# Design review: a minibinder for a Flexivirga septum formation-related domain

The binder covers a surface built around an exposed, alanine-rich strand, flanked by a short helix, neighbouring strands and loops bearing polar and charged side chains. This surface belongs to a septum formation-related domain-containing protein from Flexivirga, and the sequence used may be a single domain of it.

Target sequence: MLRTWSCNNALAGYLGSPSSGFARILAQPVPASTDPNAAHQIVCAAAVTKPDDSGYEEISYRLKNRIKDKGYTNYRICTSDRPSKTDSPHIVPCTQAHKAETIGGYVIGKADGKYPGSKTVDKRALAKCVPLAKTYLGGARGDVIASANSTGKSGWQRGTTMTACFVEATKGTFTKPLKGMKNKPLSAYK

Starting binder, 64 residues: MTELPYPYDLDDSKPIIEVIDNPPGGNRLRARVYDDDTDELVAILEIEEDEDGNFTITRAYRIS

In silico complex, binder last:
Amino acid sequence: MLRTWSCNNALAGYLGSPSSGFARILAQPVPASTDPNAAHQIVCAAAVTKPDDSGYEEISYRLKNRIKDKGYTNYRICTSDRPSKTDSPHIVPCTQAHKAETIGGYVIGKADGKYPGSKTVDKRALAKCVPLAKTYLGGARGDVIASANSTGKSGWQRGTTMTACFVEATKGTFTKPLKGMKNKPLSAYK
Amino acid sequence: MTELPYPYDLDDSKPIIEVIDNPPGGNRLRARVYDDDTDELVAILEIEEDEDGNFTITRAYRIS
Repeated sequence: MLRTWSCNNALAGYLGSPSSGFARILAQPVPASTDPNAAHQIVCAAAVTKPDDSGYEEISYRLKNRIKDKGYTNYRICTSDRPSKTDSPHIVPCTQAHKAETIGGYVIGKADGKYPGSKTVDKRALAKCVPLAKTYLGGARGDVIASANSTGKSGWQRGTTMTACFVEATKGTFTKPLKGMKNKPLSAYK
Repeated sequence: MTELPYPYDLDDSKPIIEVIDNPPGGNRLRARVYDDDTDELVAILEIEEDEDGNFTITRAYRIS
């Protein structure tokens, strides 16, 4: 549906960062009119999710340009499972031990929503996420790798063509953001 | 602030509204509508989230 694609796409611009597509800030389409001739009118409701994904966070600040002004790190999603090993990694607060954190995301499908198959989606997703992870970490490493989590066929058909990019530990856990870690050991981030 | 008649029609110039409140145990949300050009708060909306995660505007209040 074009409405869902529009909200996902508009949110990154509203937050002030093109790569902020997967954060604890989401956009939900909401019907804006009860006029049957204007039934396609929507607004996009931007909401901050709680760190444990149990609901929505109360805020007293503006979301417009929030990621541009405050940075992505405070809104990253952390998971206790490796996203490369499951389609539905378990979300935990980033203050708890976790195996992966989001570093951004992409709307990787066209508005027409044609699903190109899971192998093609995985290749496109990783092609976007690997360079993003290298920049985020300050280099490539074997113990912390890029991974991606993308919407499937049914999501694409509904207009959700999004990929979350992660850095994930292949072994162990961490509690601090890995941005700029370069060659530092993972144990420095526990 | 002045409650608007239900049903409420939003101005097309405000494509993003900002959810600010989710009371514990409820499916009710509040959102603020800001003028995109002036950044002024122009309305407060009450939104209901159903079991499928769909949002519906249930009330609107124009800032006067």

All structures and binding verdicts here come from computation, not experiment. Each variant is made from the best design so far, and its substitutions are carried forward only where stated.

## The first strand and its hydrophobic neighbours

The binder's first strand pairs with the target backbone at Cys44 and Ala46. The first variant puts aspartate in place of Glu18 and leucine in place of Val19. Glu18 forms a salt bridge with target Arg62 and hydrogen bonds to target Tyr14 and the backbone of Leu63 and Lys64; Val19 rests on target Ala46 and Ala47. Predicted affinity falls. Leu19 reaches target Tyr56, but Asp18 loses the salt bridge and the bond to target Lys64, probably because it is too short.

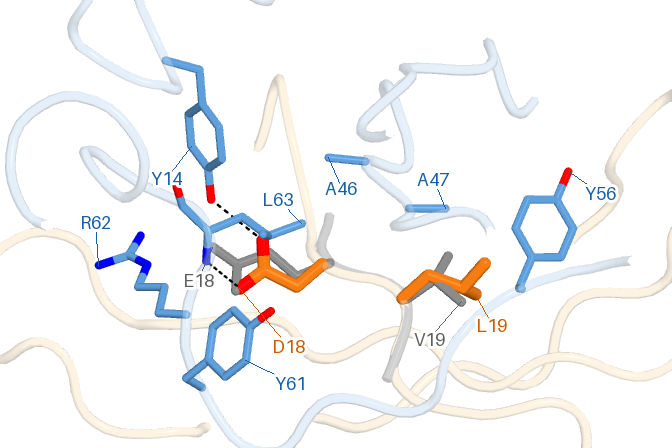
Aspartate in place of Glu18 and leucine in place of Val19, with old side chains gray, new ones orange, and target residues including Tyr14, Tyr56 and Arg62 blue. The close-ups each come from a single predicted structure, whose polar contacts are dashed; the text counts only contacts that most of the models share.

Next come tryptophan in place of Glu18 and glutamate in place of Tyr34, replacing two residues that touch target Arg62. The variant is far inferior by the score. It cannot be placed reliably on the target, though a bulky ring seems unlikely to sustain Glu18's polar network.

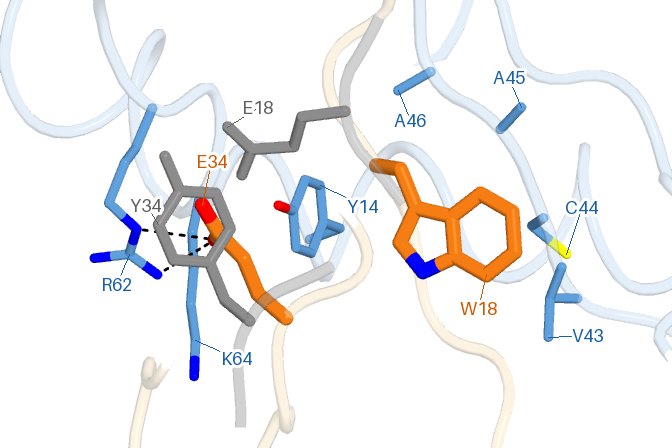
Tryptophan in place of Glu18 and glutamate in place of Tyr34, with target Tyr14, Arg62 and Lys64.

Phenylalanine in place of Ile16 is paired with leucine in place of Phe55. Ile16 touches target Tyr14, while Phe55 lies against target Gln28, Val30, Ala45 and Tyr56. This variant is predicted to bind more tightly, and both substitutions are kept. Phe16 spreads across target Ala10, Leu11, Tyr14 and Cys44, whereas Leu55 retains only target Gln28 and Val30. The ring plausibly fills a hydrophobic hollow beside the helix, but neither substitution is tested alone.

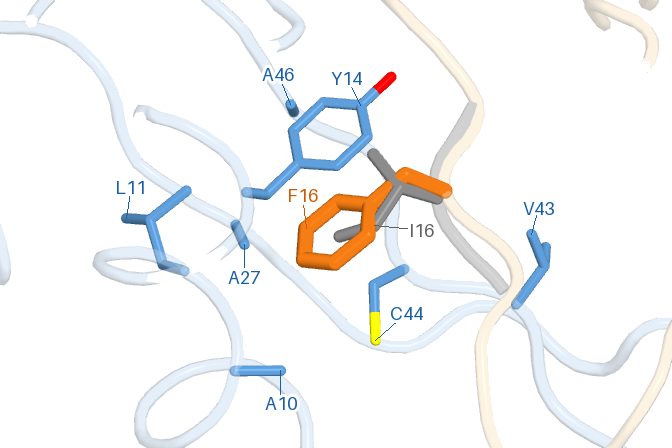
Phenylalanine in place of Ile16, with target Ala10, Leu11, Tyr14 and Cys44.

## The flanks of the paired strands

Methionine in place of Tyr6 and leucine in place of Arg32 alter residues that respectively lean on target Thr34 and graze target Ser60. Predicted affinity is essentially unchanged. Met6 keeps its contact and Leu32 has no stable partner, suggesting that neither original side chain contributes much.

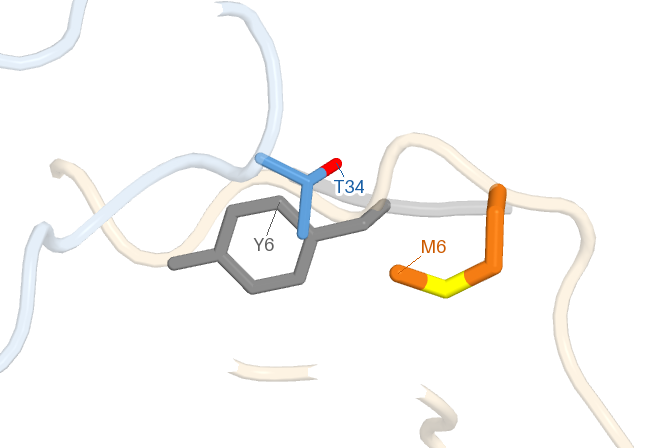
Methionine in place of Tyr6 near target Thr34, with the old binder overlaid on the new pose.

On the fourth strand, isoleucine goes in place of Leu55, which touches target Gln28 and Val30, and alanine in place of Ile57, which touches target Val30 and Ala32. The pair is predicted to weaken binding. Ile55 meets target Pro31 instead, and Ala57 makes no lasting contact. Uncovering the nonpolar target Val30 is a likely cost.

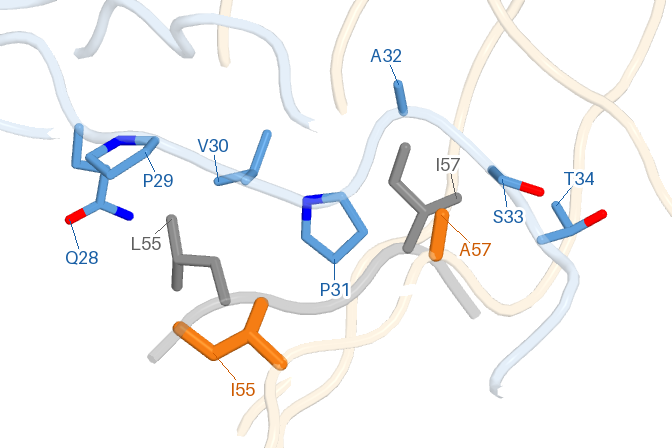
Isoleucine in place of Leu55 and alanine in place of Ile57, along target Gln28 to Thr34.

Tyrosine in place of Phe16 adds a hydroxyl to the ring lying against target Ala10, Leu11, Tyr14 and Cys44. By the score, the designs are about level. Tyr16 hydrogen-bonds to the backbone of target Cys7 and Leu11 but leaves target Ala10. The new bonds may only repay the cost of burying a polar group.

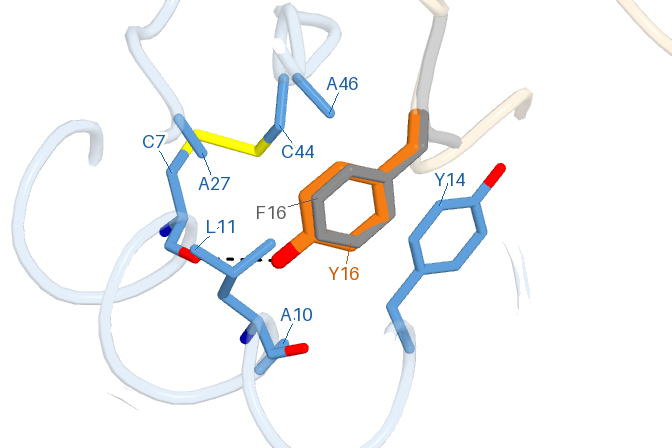
Tyrosine in place of Phe16, with target Cys7, Leu11, Tyr14 and Cys44.

Arginine in place of Tyr6 brings a positive charge to the contact with target Thr34. Predicted binding holds steady. Arg6 merely brushes the threonine, so close packing there appears dispensable.

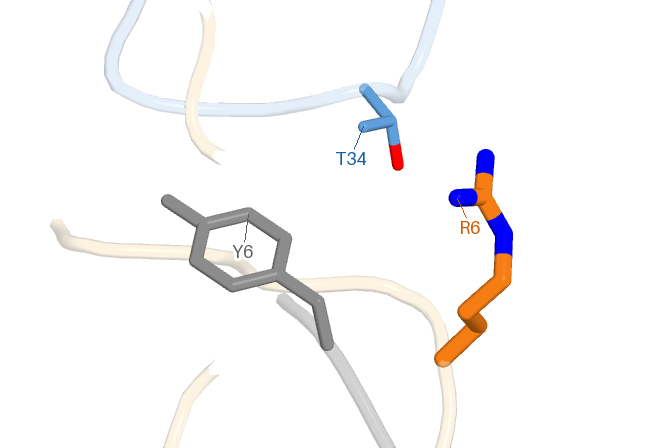
Arginine in place of Tyr6 near target Thr34, with the old binder overlaid on the new pose.

## The centre of the first strand

Another variant combines tyrosine in place of Phe16, beside the target helix, with methionine in place of Glu18, which links target Tyr14 to the Arg62–Lys64 loop. Predicted affinity falls sharply. The binder shifts: Met18 takes up the backbone pairing with target Cys44 and Ala46, and Tyr16 hardly reaches the target. Since Tyr16 alone is tolerated, methionine is the likely cause, perhaps because it prefers the nonpolar target Val30, Val43 and Ala45, which it now touches.

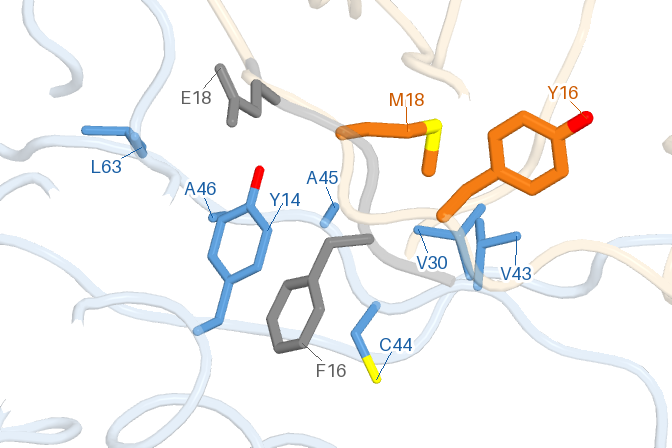
Methionine in place of Glu18 and tyrosine in place of Phe16, with target Tyr14, Val30 and Val43 to Ala46.

Alanine in place of Tyr6 and proline in place of Glu18 change the contact with target Thr34 and the same polar network. The variant is predicted to bind far more weakly. Ala6 loses touch and the pose shifts again, setting Pro18 against target Val43 and Ala45. Position 6 tolerates other substitutions, so the loss probably stems from proline, which lacks both the carboxylate and a backbone NH.

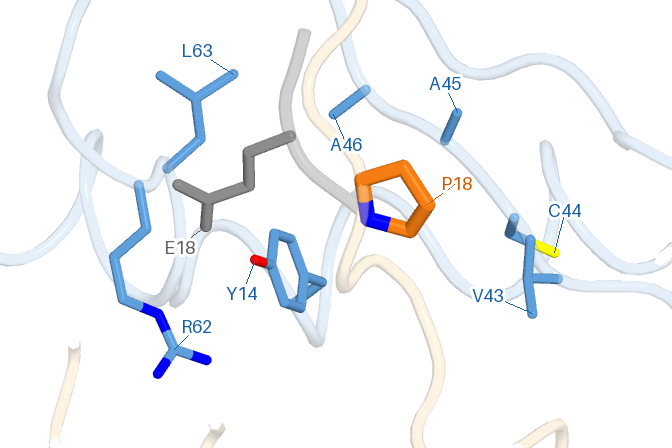
Proline in place of Glu18, with target Tyr14, Val43, Ala45 and Arg62.

## The loops and the fourth strand

Glutamate in place of Asp39, a salt-bridge partner of target Arg62, accompanies isoleucine in place of Leu55, which sits on target Gln28 and Val30. The result is inferior by the score. The contacts do not explain this: Glu39 adds a bridge to target Lys64, and Ile55 keeps both partners. Both variants with Ile55 lose ground, hinting that branching near the backbone fits poorly there.

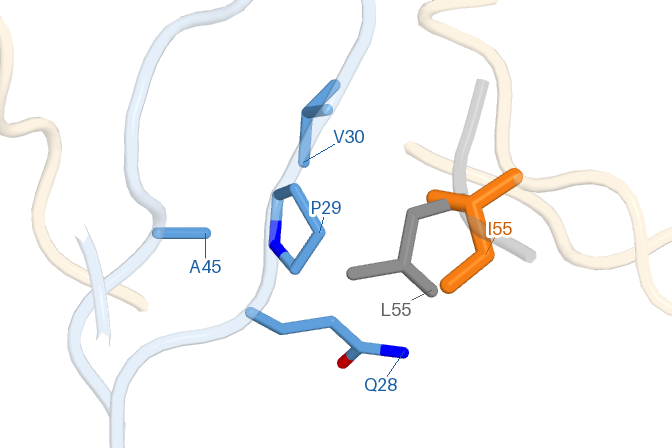
Isoleucine in place of Leu55, with target Gln28, Pro29, Val30 and Ala45.

Aspartate in place of Tyr6, beside target Thr34, comes with asparagine in place of Asp39, opposite target Arg62. Predicted affinity scarcely moves. Asp6 has no stable contact, binder Tyr8 settles on target Ala32 to Thr34, and Asn39 hydrogen-bonds to target Arg62. The charge at position 39 seems optional, unless the new packing compensates.

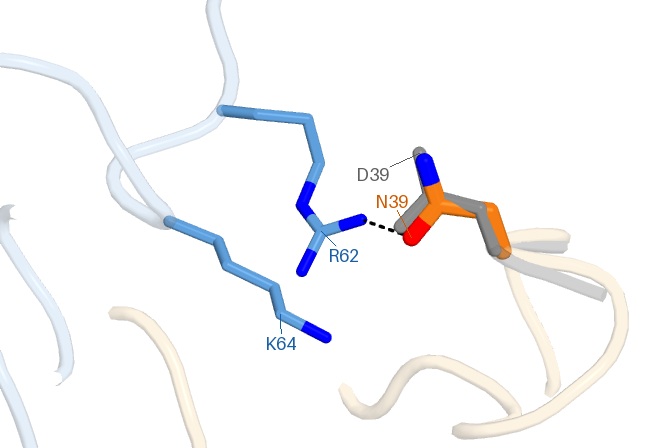
Asparagine in place of Asp39, with target Arg62 and Lys64.

Phenylalanine in place of Tyr6 removes the hydroxyl from the ring touching target Thr34. The variant is comparable by the score. Phe6 keeps that contact, so the hydroxyl apparently adds little.

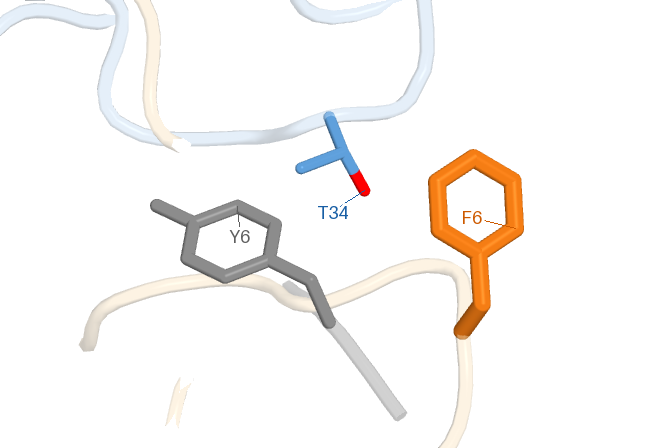
Phenylalanine in place of Tyr6 near target Thr34, with the old binder overlaid on the new pose.

Threonine in place of Asp9 and glutamate in place of Lys14 change loop residues with no stable target contact in the best design so far. Predicted affinity rises, and both are carried forward. Thr9 rests against target Ser33 and hydrogen-bonds to it, while Glu14 just grazes target Val43. The backbone of binder Tyr8 also gains bonds to target Ser33 and Thr34. The loop may be better seated, though either substitution could be responsible.

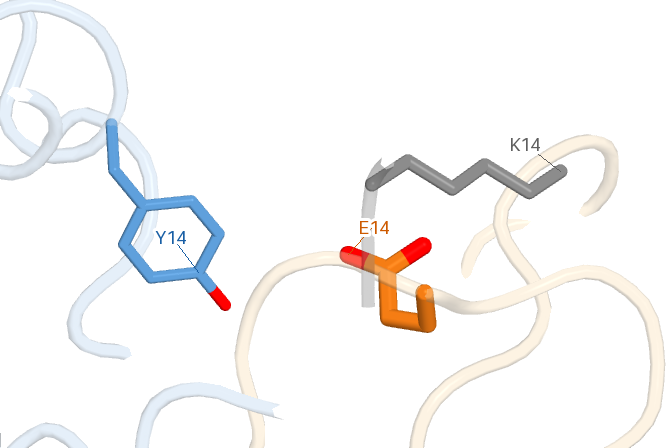
Glutamate in place of binder Lys14, with target Tyr14 and the old binder overlaid on the new pose.

## The two ends of the interface

Leucine in place of Pro23 alters a first-strand residue with no lasting target contact. It is predicted to strengthen binding and is kept. Leu23 has no target partner either, but binder Ile20 regains target Ile59, binder Asn22 bonds to the backbone of target Tyr56, and binder Asp36 forms a salt bridge with target Lys64. Removing proline's constraint may let the strand lie more comfortably.

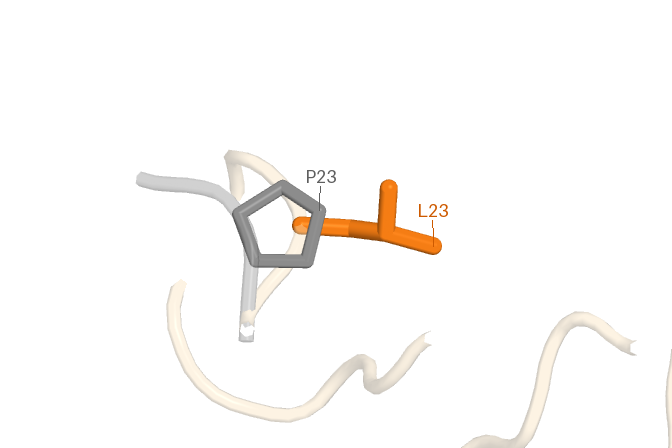
Leucine in place of Pro23, with no target residue close enough to draw.

In the N-terminal loop, alanine goes in place of both Leu10 and Asp11. Leu10 touches target Ala32 and Val43; Asp11 has no stable partner. The variant is predicted to bind more weakly. Binder Ala10 keeps its packing and backbone bond with target Ala32 but no longer reaches target Val43. That lost hydrophobic contact is a plausible cause, although Asp11 may also help shape the loop.

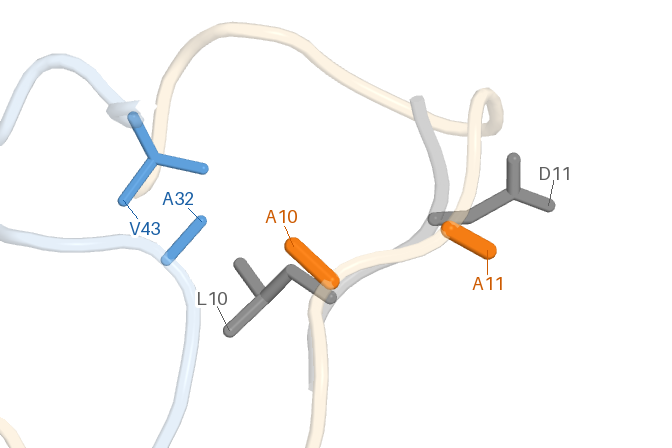
Alanine in place of both Leu10 and Asp11, with target Ala32 and Val43.

Glutamate in place of Asp21, which lies against the like-charged target Glu58, is combined with leucine in place of Ile47, which has no regular target contact. Predicted binding stays about the same. Leu47 remains out of contact and Glu21 still meets target Glu58, so any repulsion presumably persists.

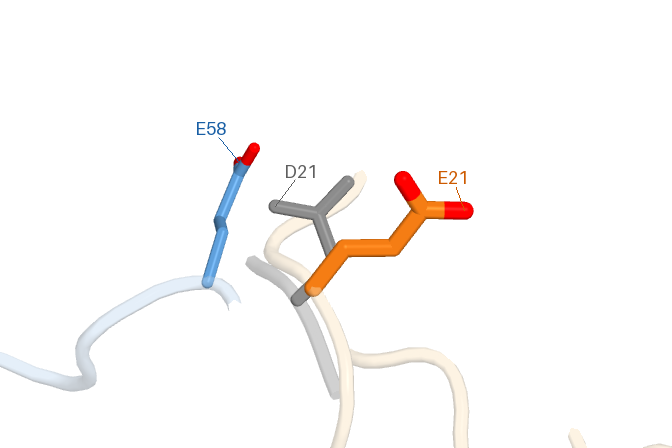
Glutamate in place of Asp21, with target Glu58.

## The whole interface

The best design overall carries Thr9, Glu14, Phe16, Leu23 and Leu55. It is far superior to the start by the score, and its interface is modelled with confidence.

Final sequence: MTELPYPYTLDDSEPFIEVIDNLPGGNRLRARVYDDDTDELVAILEIEEDEDGNLTITRAYRIS

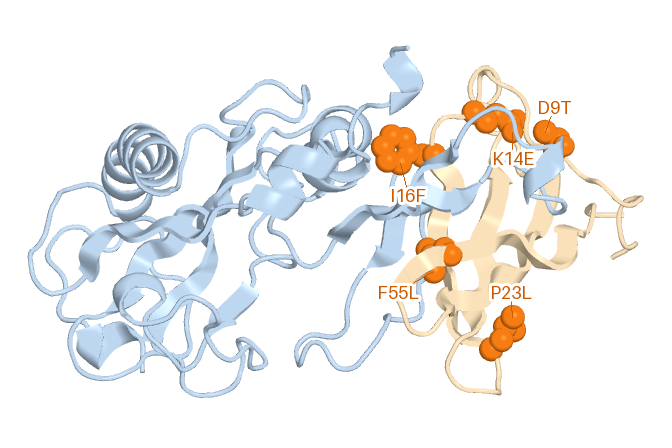
The final complex, with the target pale blue, the binder pale orange and side chains that differ from the start as orange spheres.

The predictions favor a binder whose backbone, from Pro15 to Ile20, pairs with target Cys44, Ala46 and Ile59. Position 16 suits an aromatic ring against the target helix. Position 18 suits glutamate, which reaches target Tyr14 and the Arg62–Lys64 loop; every variant replacing it fares worse, though each carries a second substitution. Leu10, Ile17, Leu55 and Ile57 supply nonpolar cover for the patch around target Val30 and Val43. Threonine at 9, beside target Ser33, is favored together with glutamate at 14, while position 6 accepts varied chemistry.

The same predictions argue against proline at 23 and against shorter or nonpolar residues at 18. More tentatively, they disfavor isoleucine at 55 and trimming Leu10 or Ile57 to alanine.